Reshaping a nanobody against a Bacteroidales phage protein

The starting design was a 112-residue nanobody that met its target mainly through its second complementarity-determining region (CDR2) and the neighbouring framework. The target was a phage protein from Bacteroidales, or possibly one domain of it. All structures and binding outcomes here were computed, not measured. Residues are numbered sequentially along each chain, not by an antibody scheme.

Target: MKIDFRKIKVKDYDDKEMCLDISKEVGDSFLRHTSDYGEFDYGHEIFHHGLVEVNAQNAKAIKCYMEQEHFLALIKKAVFPLLDEIINPKNKEDKK

Starting nanobody: EVQLVESGGGLVQAGGSLRLSCVASGIIIEVSFIAWYRQPPGNERDWVATILRRIIGYADSVKGRFTVSRDNAKNTLYLQMNSLEPEDTATYYCWDYATNIWGQGTLVTVSS

This is the structural model for those sequences.
């Protein structure tokens, strides 16, 4: 699945949308926290292009590094549901 | 005490430019989620632009014409408005997410 970190729709308290480019901050979170060459290159791609392929492994990394960078909750509310669906598709509602 | 004070508004002809300033005290602009909003006469307050560190966003109606920036030494947020249109006529406000504080606004009037 592809996510474009240059076009993240964030809602204010009135539920009005702001379209934010968070790609540089998300990419920098990899720069500041990863010790893995592959993740370094992946973060570099997010930083410069914003549109990246996301699988379960790098979705977990994105969440982890965004948490370590203390991203604001309103930004995480726009991003983490997308990542969680990639990590755990057709989750608990299908268990019955 | 948190204060936001906007300035730089005025009367300008269509096609012209203005730069608005928002001077902050009680918060540090460099790390703050700060936005520009505008309220056209008789209408709702609309989002214009946001800056938080390297995160930036613009409303579609101003993209390519307006640029948000900051001067951390002066603790000041700027909105450079180019190619102004009569539809840009509004009172412009800056807003801090963390405190939910608004400035008093600065009026921009764009004549045709």
């Amino acid at each position: 699945m592809k996510i474009d970190f240059r076009k993240i729709k964030v809602k204010d308290y009135d539920d009005k949308e702001m379209c934010l480019d968070i790609s540089k901050e998300v990419g920098d979170s990899f720069l500041r926290h990863t010790s893995d060459y592959g993740e370094f290159d992946y973060g570099h791609e997010i930083f410069h292009h914003g549109l990246v392929e996301v699988n379960a492994q790098n979705a977990k990394a994105i969440k982890c590094y965004m948490e370590q960078e203390h991203f604001l909750a309103l930004i995480k509310k726009a991003v983490f549901p997308l990542l969680d669906e990639i990590i755990n598709p057709k989750n608990k509602e299908d268990k019955k | 005490e948190v204060q936001l004070v906007e300035s730089g508004g005025g009367l300008v002809q269509a096609g012209g430019s203005l730069r608005l300033s928002c001077v902050a005290s009680g918060i540090i602009i460099e790390v703050s989620f700060i936005a520009w909003y505008r309220q056209p006469p008789g209408n709702e307050r609309d989002w214009v632009a946001t800056i938080l560190r390297r995160i930036i966003g613009y409303a579609d109606s101003v993209k390519g014409r307006f640029t948000v920036s900051r001067d951390n030494a002066k603790n000041t947020l700027y909105l450079q408005m180019n190619s102004l249109e009569p539809e840009d006529t509004a009172t412009y406000y800056c807003w801090d997410y963390a405190t939910n504080i608004w400035g008093q606004g600065t009026l921009v009037t764009v004549s045709s």

The nanobody lay along a target strand, where its framework residues Y37 and R45 hydrogen-bonded to D12 and the backbone of K16, E44 formed a salt bridge with K16, and W47 covered M18 and C19. Binder residues F33, T50, L52, I55 and Y97 gathered around a hydrophobic patch formed by the target's M18, L20, I22, L72 and L74. At the CDR2 tip, R53 and R54 reached the target helix bearing E25 and D28. Each candidate was built from, and compared with, the best design so far, called the parent.

The first candidate changed G to F at position 57 in CDR2, and it looked like a long step backward in predicted binding. G57 had only grazed the target's C19 and L20, and the mutant could not be placed reliably. Glycine probably allowed a close approach to the strand that left no room for a ring.

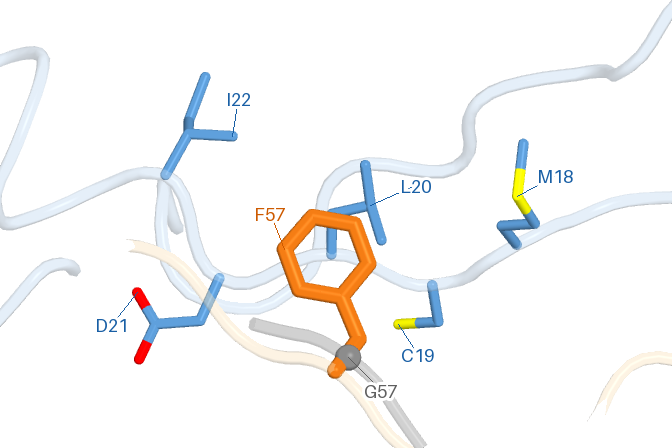
G to F at position 57, overlaid on the parent's pose near target C19 and L20, with the old side chain gray, the new one orange and target residues blue, as in all close-ups. These views use one predicted model apiece and draw its polar contacts as dashes; the text goes by what most predictions agree on, which may be fewer bonds.

The next combined F to S at position 33, L to I at 52 and I to V at 55. Compared with the parent, it showed a large loss of predicted affinity. All three residues had touched the hydrophobic patch, and no dependable binding arrangement remained. Stripping away nonpolar surface may have been responsible, but no single mutation could be blamed.

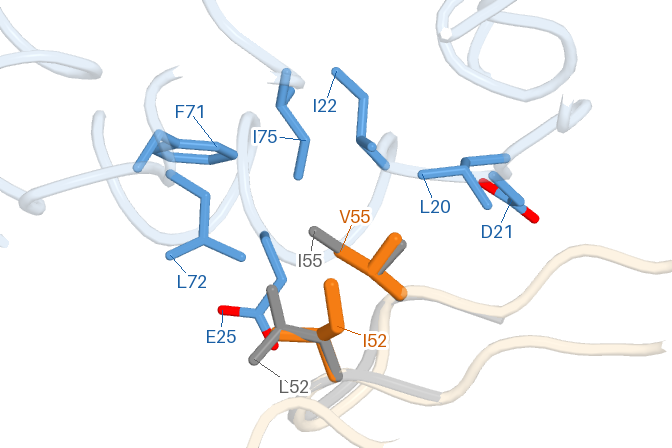
L to I at position 52 and I to V at 55, near target L20, I22 and L72.

With S to H at position 32, R to K at 53 and T to S at 99, the modelled nanobody was seemingly a stronger binder. Positions 32 and 99 made no lasting contact before or after, while K53 lay against the target's E25 as arginine had, keeping a positive charge near that acid. Elsewhere, binder W47 gained contact with target L20, and binder R54 came close to the like-charged R32 of the target. The contacts did not reveal which mutation helped. All three were carried forward in the new parent.

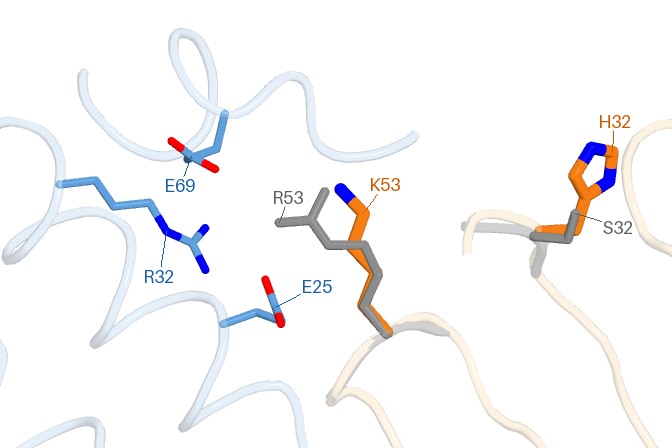
S to H at position 32 and R to K at 53, with target E25, R32 and E69.

Changing K to I at position 53 was classed as strongly affinity-reducing in the prediction. Isoleucine still touched the target's E25, but it offered no complementary charge, and the neighbouring R54 lost its backbone hydrogen bond to E25. A branched, nonpolar residue apparently suited this acidic spot poorly.

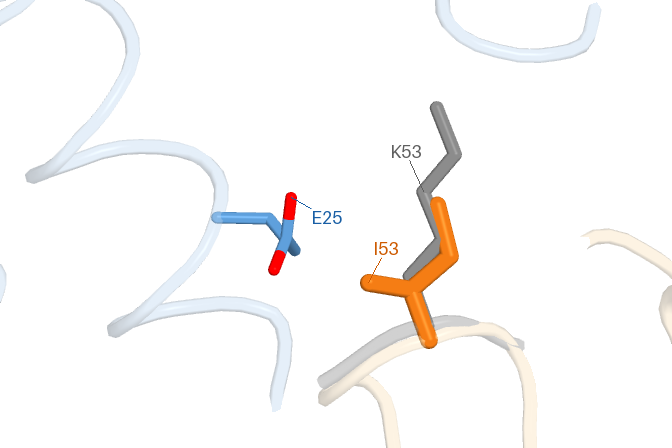
K to I at position 53, beside target E25.

For F to Y at position 33, T to N at 50 and G to R at 57 together, the predicted effect on affinity was severely detrimental. The parent's residues had all faced the target's L20 or its neighbours, and the mutant found no convincing fit. Each mutation brought polar groups and extra bulk toward a nonpolar surface, though their effects could not be separated.

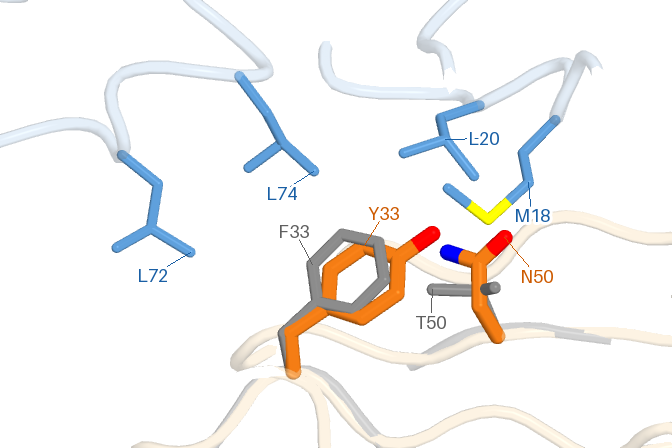
F to Y at position 33 and T to N at 50, overlaid on the parent's pose near target M18, L20, L72 and L74.

The predicted effect of F to S at position 33, I to K at 56 and Y to F at 58 was much weaker binding. Binder I56 had paired backbone to backbone with target D21, and Y58 had brushed C19. The mutant's placement was uncertain. Serine could not cover the hydrophobic patch as F33 had, but it was again tested only in company.

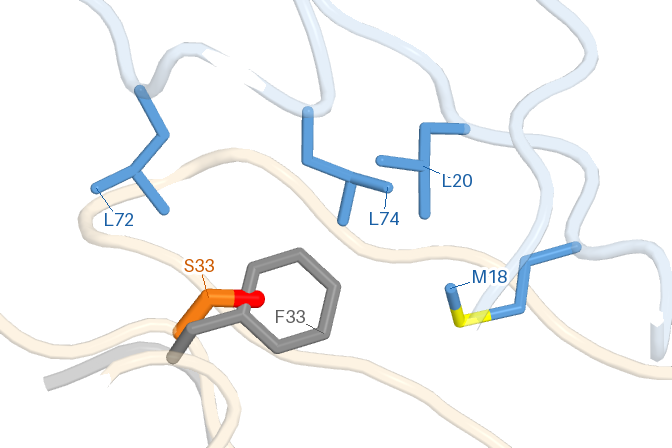
F to S at position 33, facing target M18, L20, L72 and L74.

The mutant with N to T at position 100, in CDR3, looked like a major setback for predicted binding. Asparagine had rested against the target's Y13, whereas threonine made no persistent contact. Binder F33 also lost touch with L20, and a new salt bridge from binder D46 to target K16 did not compensate. The branched side chain may have shifted how the nanobody sat.

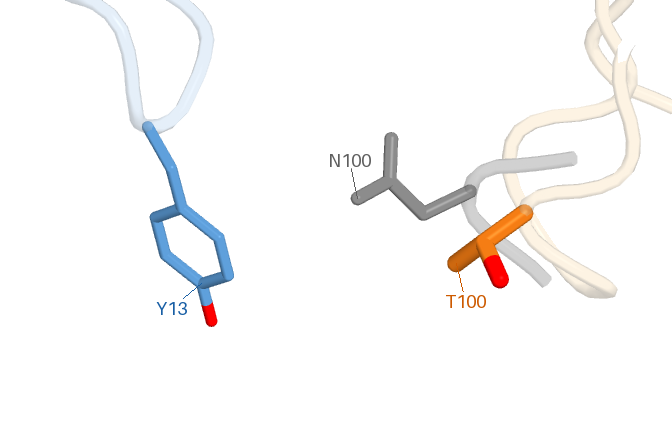
N to T at position 100, near target Y13.

Relative to the parent, the binder carrying Y to H at position 97 suffered a steep fall in computed affinity. Tyrosine had spanned the target's Y13, L72 and L74, while histidine reached only L74. The smaller, more polar ring seemed unable to link the Y13 loop to the hydrophobic patch.

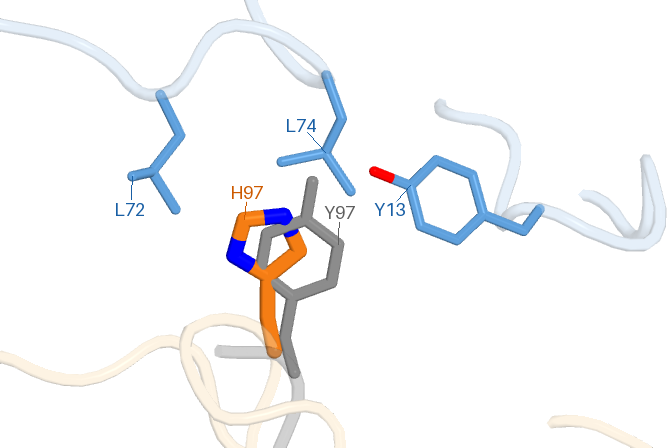
Y to H at position 97, with target Y13, L72 and L74.

A candidate with F to R at position 33, K to Y at 53 and N to F at 100 was modelled as a far weaker binder. The original residues had met the hydrophobic patch, E25 and Y13 respectively, and the mutant had no trustworthy pose. Putting a charge among leucines while removing one beside a glutamate was plausibly costly, although neither change was isolated.

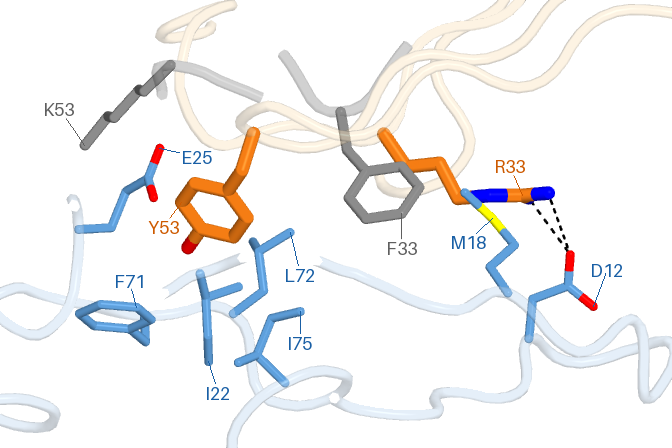
F to R at position 33 and K to Y at 53, with target residues including M18, E25 and L72.

On its own, F to L at position 33 was predicted to be roughly affinity-neutral. Of the target's M18, L20, L72 and L74, leucine retained only L72. Binder W47 also left L20, but T50 picked up M18. A smaller hydrophobic residue was thus tolerated, perhaps because its neighbour partly filled in. The parent kept F33.

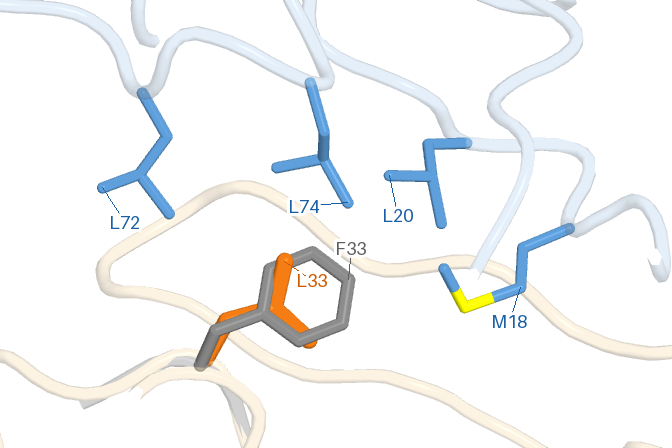
L in place of F at position 33, near target M18, L20, L72 and L74.

The expected effect of T to I at position 50, Y to K at 58 and Y to I at 97 was highly unfavourable. The contacts of these positions with the target's L20, C19 and the surface from Y13 to L74 gave way to an unresolved arrangement. Losing the ring at 97 may have contributed, as the histidine result suggested, but the other mutations could also have mattered.

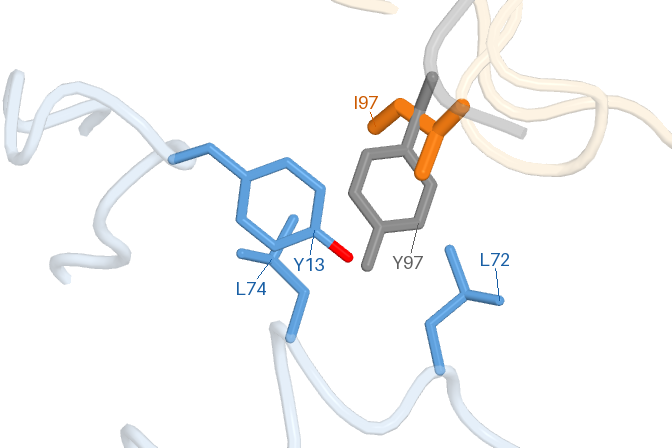
Y to I at position 97, near target Y13, L72 and L74.

Changing I to Y at position 55 was predicted to weaken binding greatly. Isoleucine had nestled against the target's L20, I22 and E25, and with tyrosine the complex could not be modelled with confidence. The site was probably too confined for a long, rigid ring.

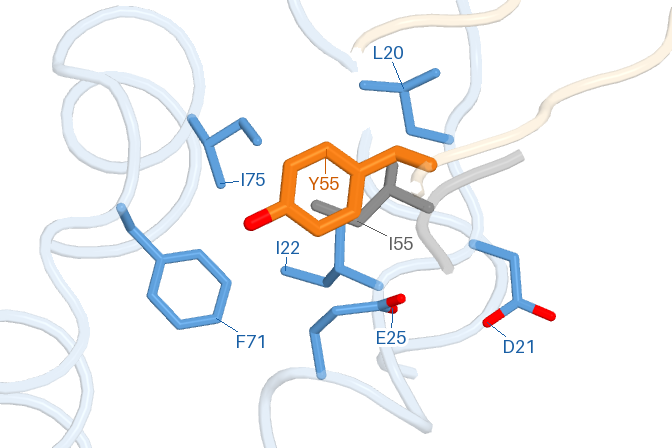
I to Y at position 55, among target L20, I22, E25 and F71.

The mutant with L to Y at position 52 looked like an improvement in predicted binding. Leucine had touched only the target's L72, while tyrosine kept that contact and extended to I75. The added coverage of hydrophobic surface apparently outweighed the loss of contact between binder R54 and target F47. This candidate became the parent.

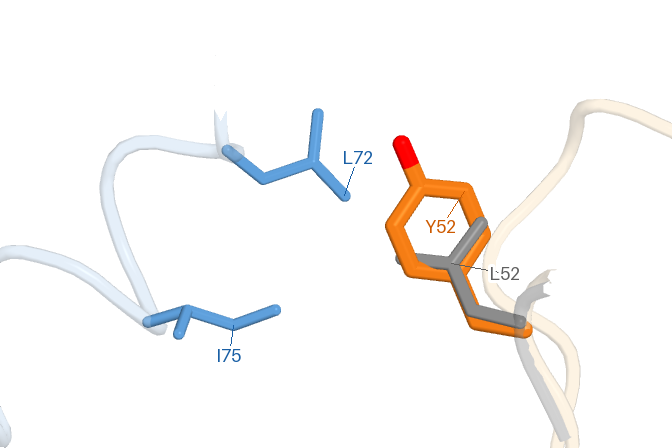
L to Y at position 52, beside target L72 and I75.

Against this parent, R to K at position 54 brought essentially no change in predicted affinity. Lysine preserved the salt bridge with the target's D28 and the backbone hydrogen bond to E25. It gave up a salt bridge with E25, but touched K24 and avoided the positive charge of R32. Binder W95 and Y97 also lost their contacts with Y13. Either basic residue seemed to serve, and R54 was retained.

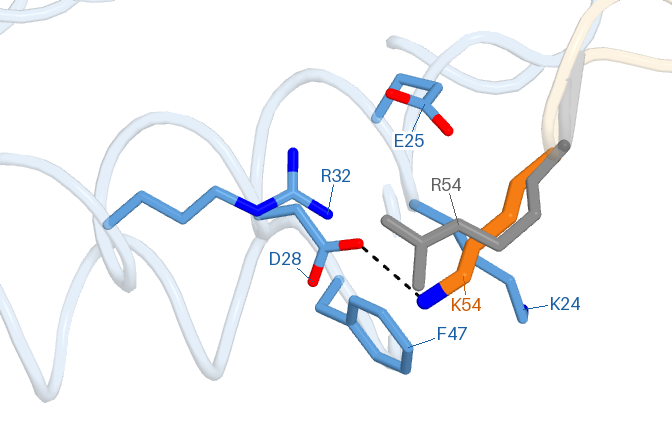
R to K at position 54, with target K24, E25, D28 and R32.

With I to M at position 55, the modelled binder appeared much weaker. Methionine kept the target's I22 and E25 and reached F71 and I75, but let go of L20. Binder W47 lost L20 too, and the hold on Y13 loosened. As with tyrosine, a longer side chain seemed a poor substitute for compact isoleucine, even though this one touched new residues.

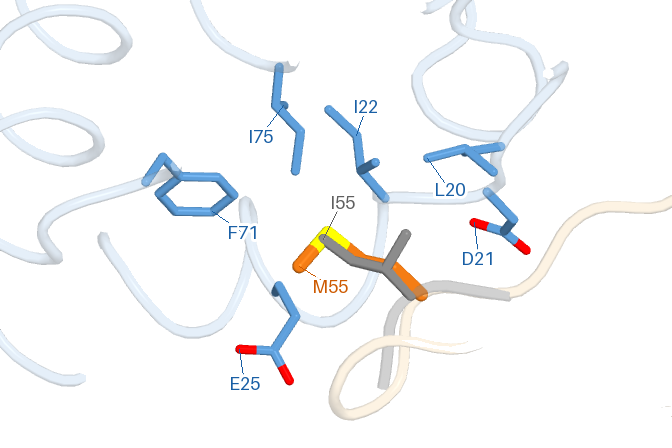
I to M at position 55, among target L20, I22, F71 and I75.

The mutation of W to L at position 95 fell among those predicted to reduce affinity sharply. Tryptophan had lain against the target's Y13, which leucine did not steadily reach. Binder Y97 lost its backbone hydrogen bond to Y13, and R54 rearranged. Since the lysine mutant at 54 had shed these Y13 contacts without penalty, the large ring may also have supported the nanobody's own structure.

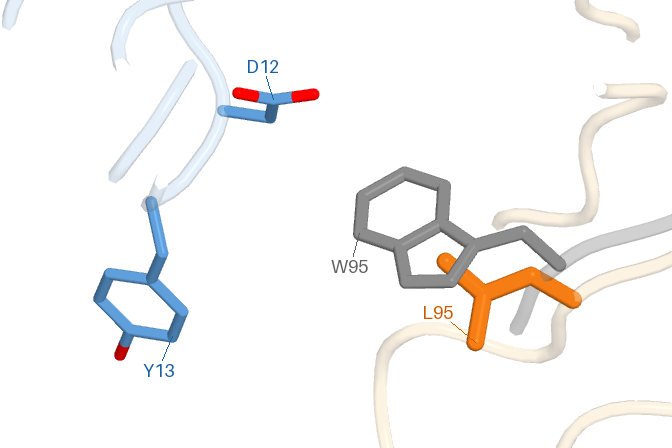
W to L at position 95, near target D12 and Y13.

For T to F at position 50, the computed effect on affinity was very damaging. Threonine had sat against the target's L20, and phenylalanine left no credible docked arrangement. Although that surface was hydrophobic, the space above it was probably too tight for a ring.

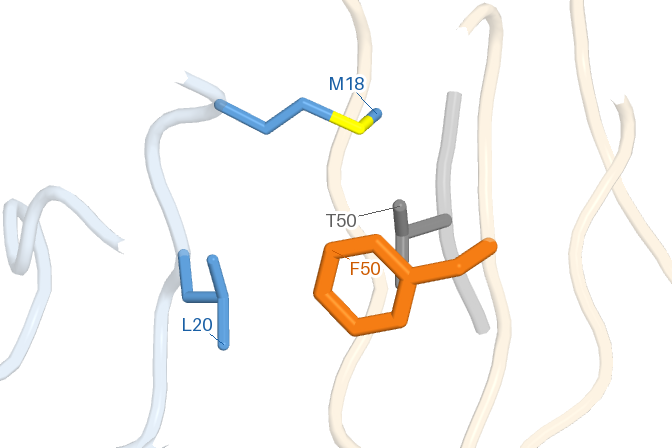
T to F at position 50, facing target M18 and L20.

The predicted effect of Y to F at position 52 was weaker binding. Phenylalanine held the target's L72 but not I75, just as leucine had, and binder Y97 lost its backbone hydrogen bond to Y13. Tyrosine's hydroxyl therefore seemed to add reach or help position the ring, although no hydrogen bond from it to the target was seen.

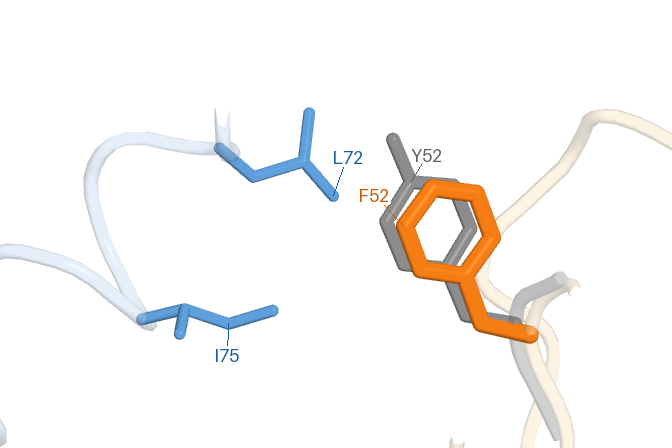
Y to F at position 52, with target L72 and I75.

The best design overall carried S to H at position 32, L to Y at 52, R to K at 53 and T to S at 99. It was predicted to bind far better than the starting nanobody, with a confidently modelled interface.

Final nanobody: EVQLVESGGGLVQAGGSLRLSCVASGIIIEVHFIAWYRQPPGNERDWVATIYKRIIGYADSVKGRFTVSRDNAKNTLYLQMNSLEPEDTATYYCWDYASNIWGQGTLVTVSS

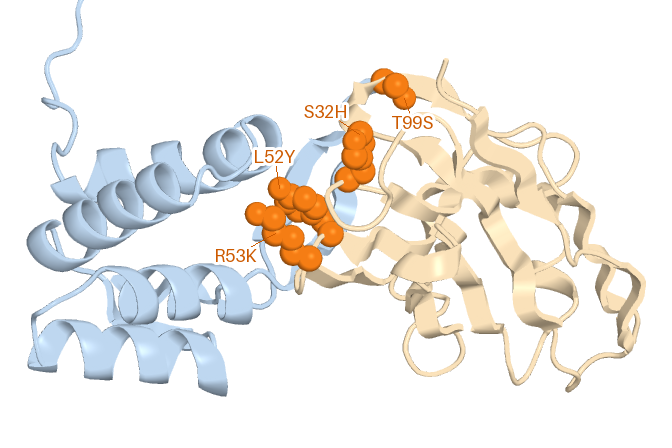
The whole final complex, with the target pale blue, the nanobody pale orange and side chains that differ from the start as orange spheres.

For this target, the predictions favored a binder that covered the hydrophobic patch with side chains of well-matched size. That meant phenylalanine or leucine at 33, tyrosine at 52 to reach the target's L72 and I75, and isoleucine at 55 against L20 and I22. Along the target strand, they favored keeping the small T50 and G57, while the framework contacts and the backbone pairing of I56 with D21 persisted from start to finish. Positive residues at 53 and 54 suited the target's E25 and D28, and W95, Y97 and N100 were preferred around its Y13. The changes to avoid were rings at 50 or 57, longer side chains at 55, a nonpolar residue at 53, smaller residues at 95 or 97, threonine at 100 and, less certainly, polar or charged residues at 33.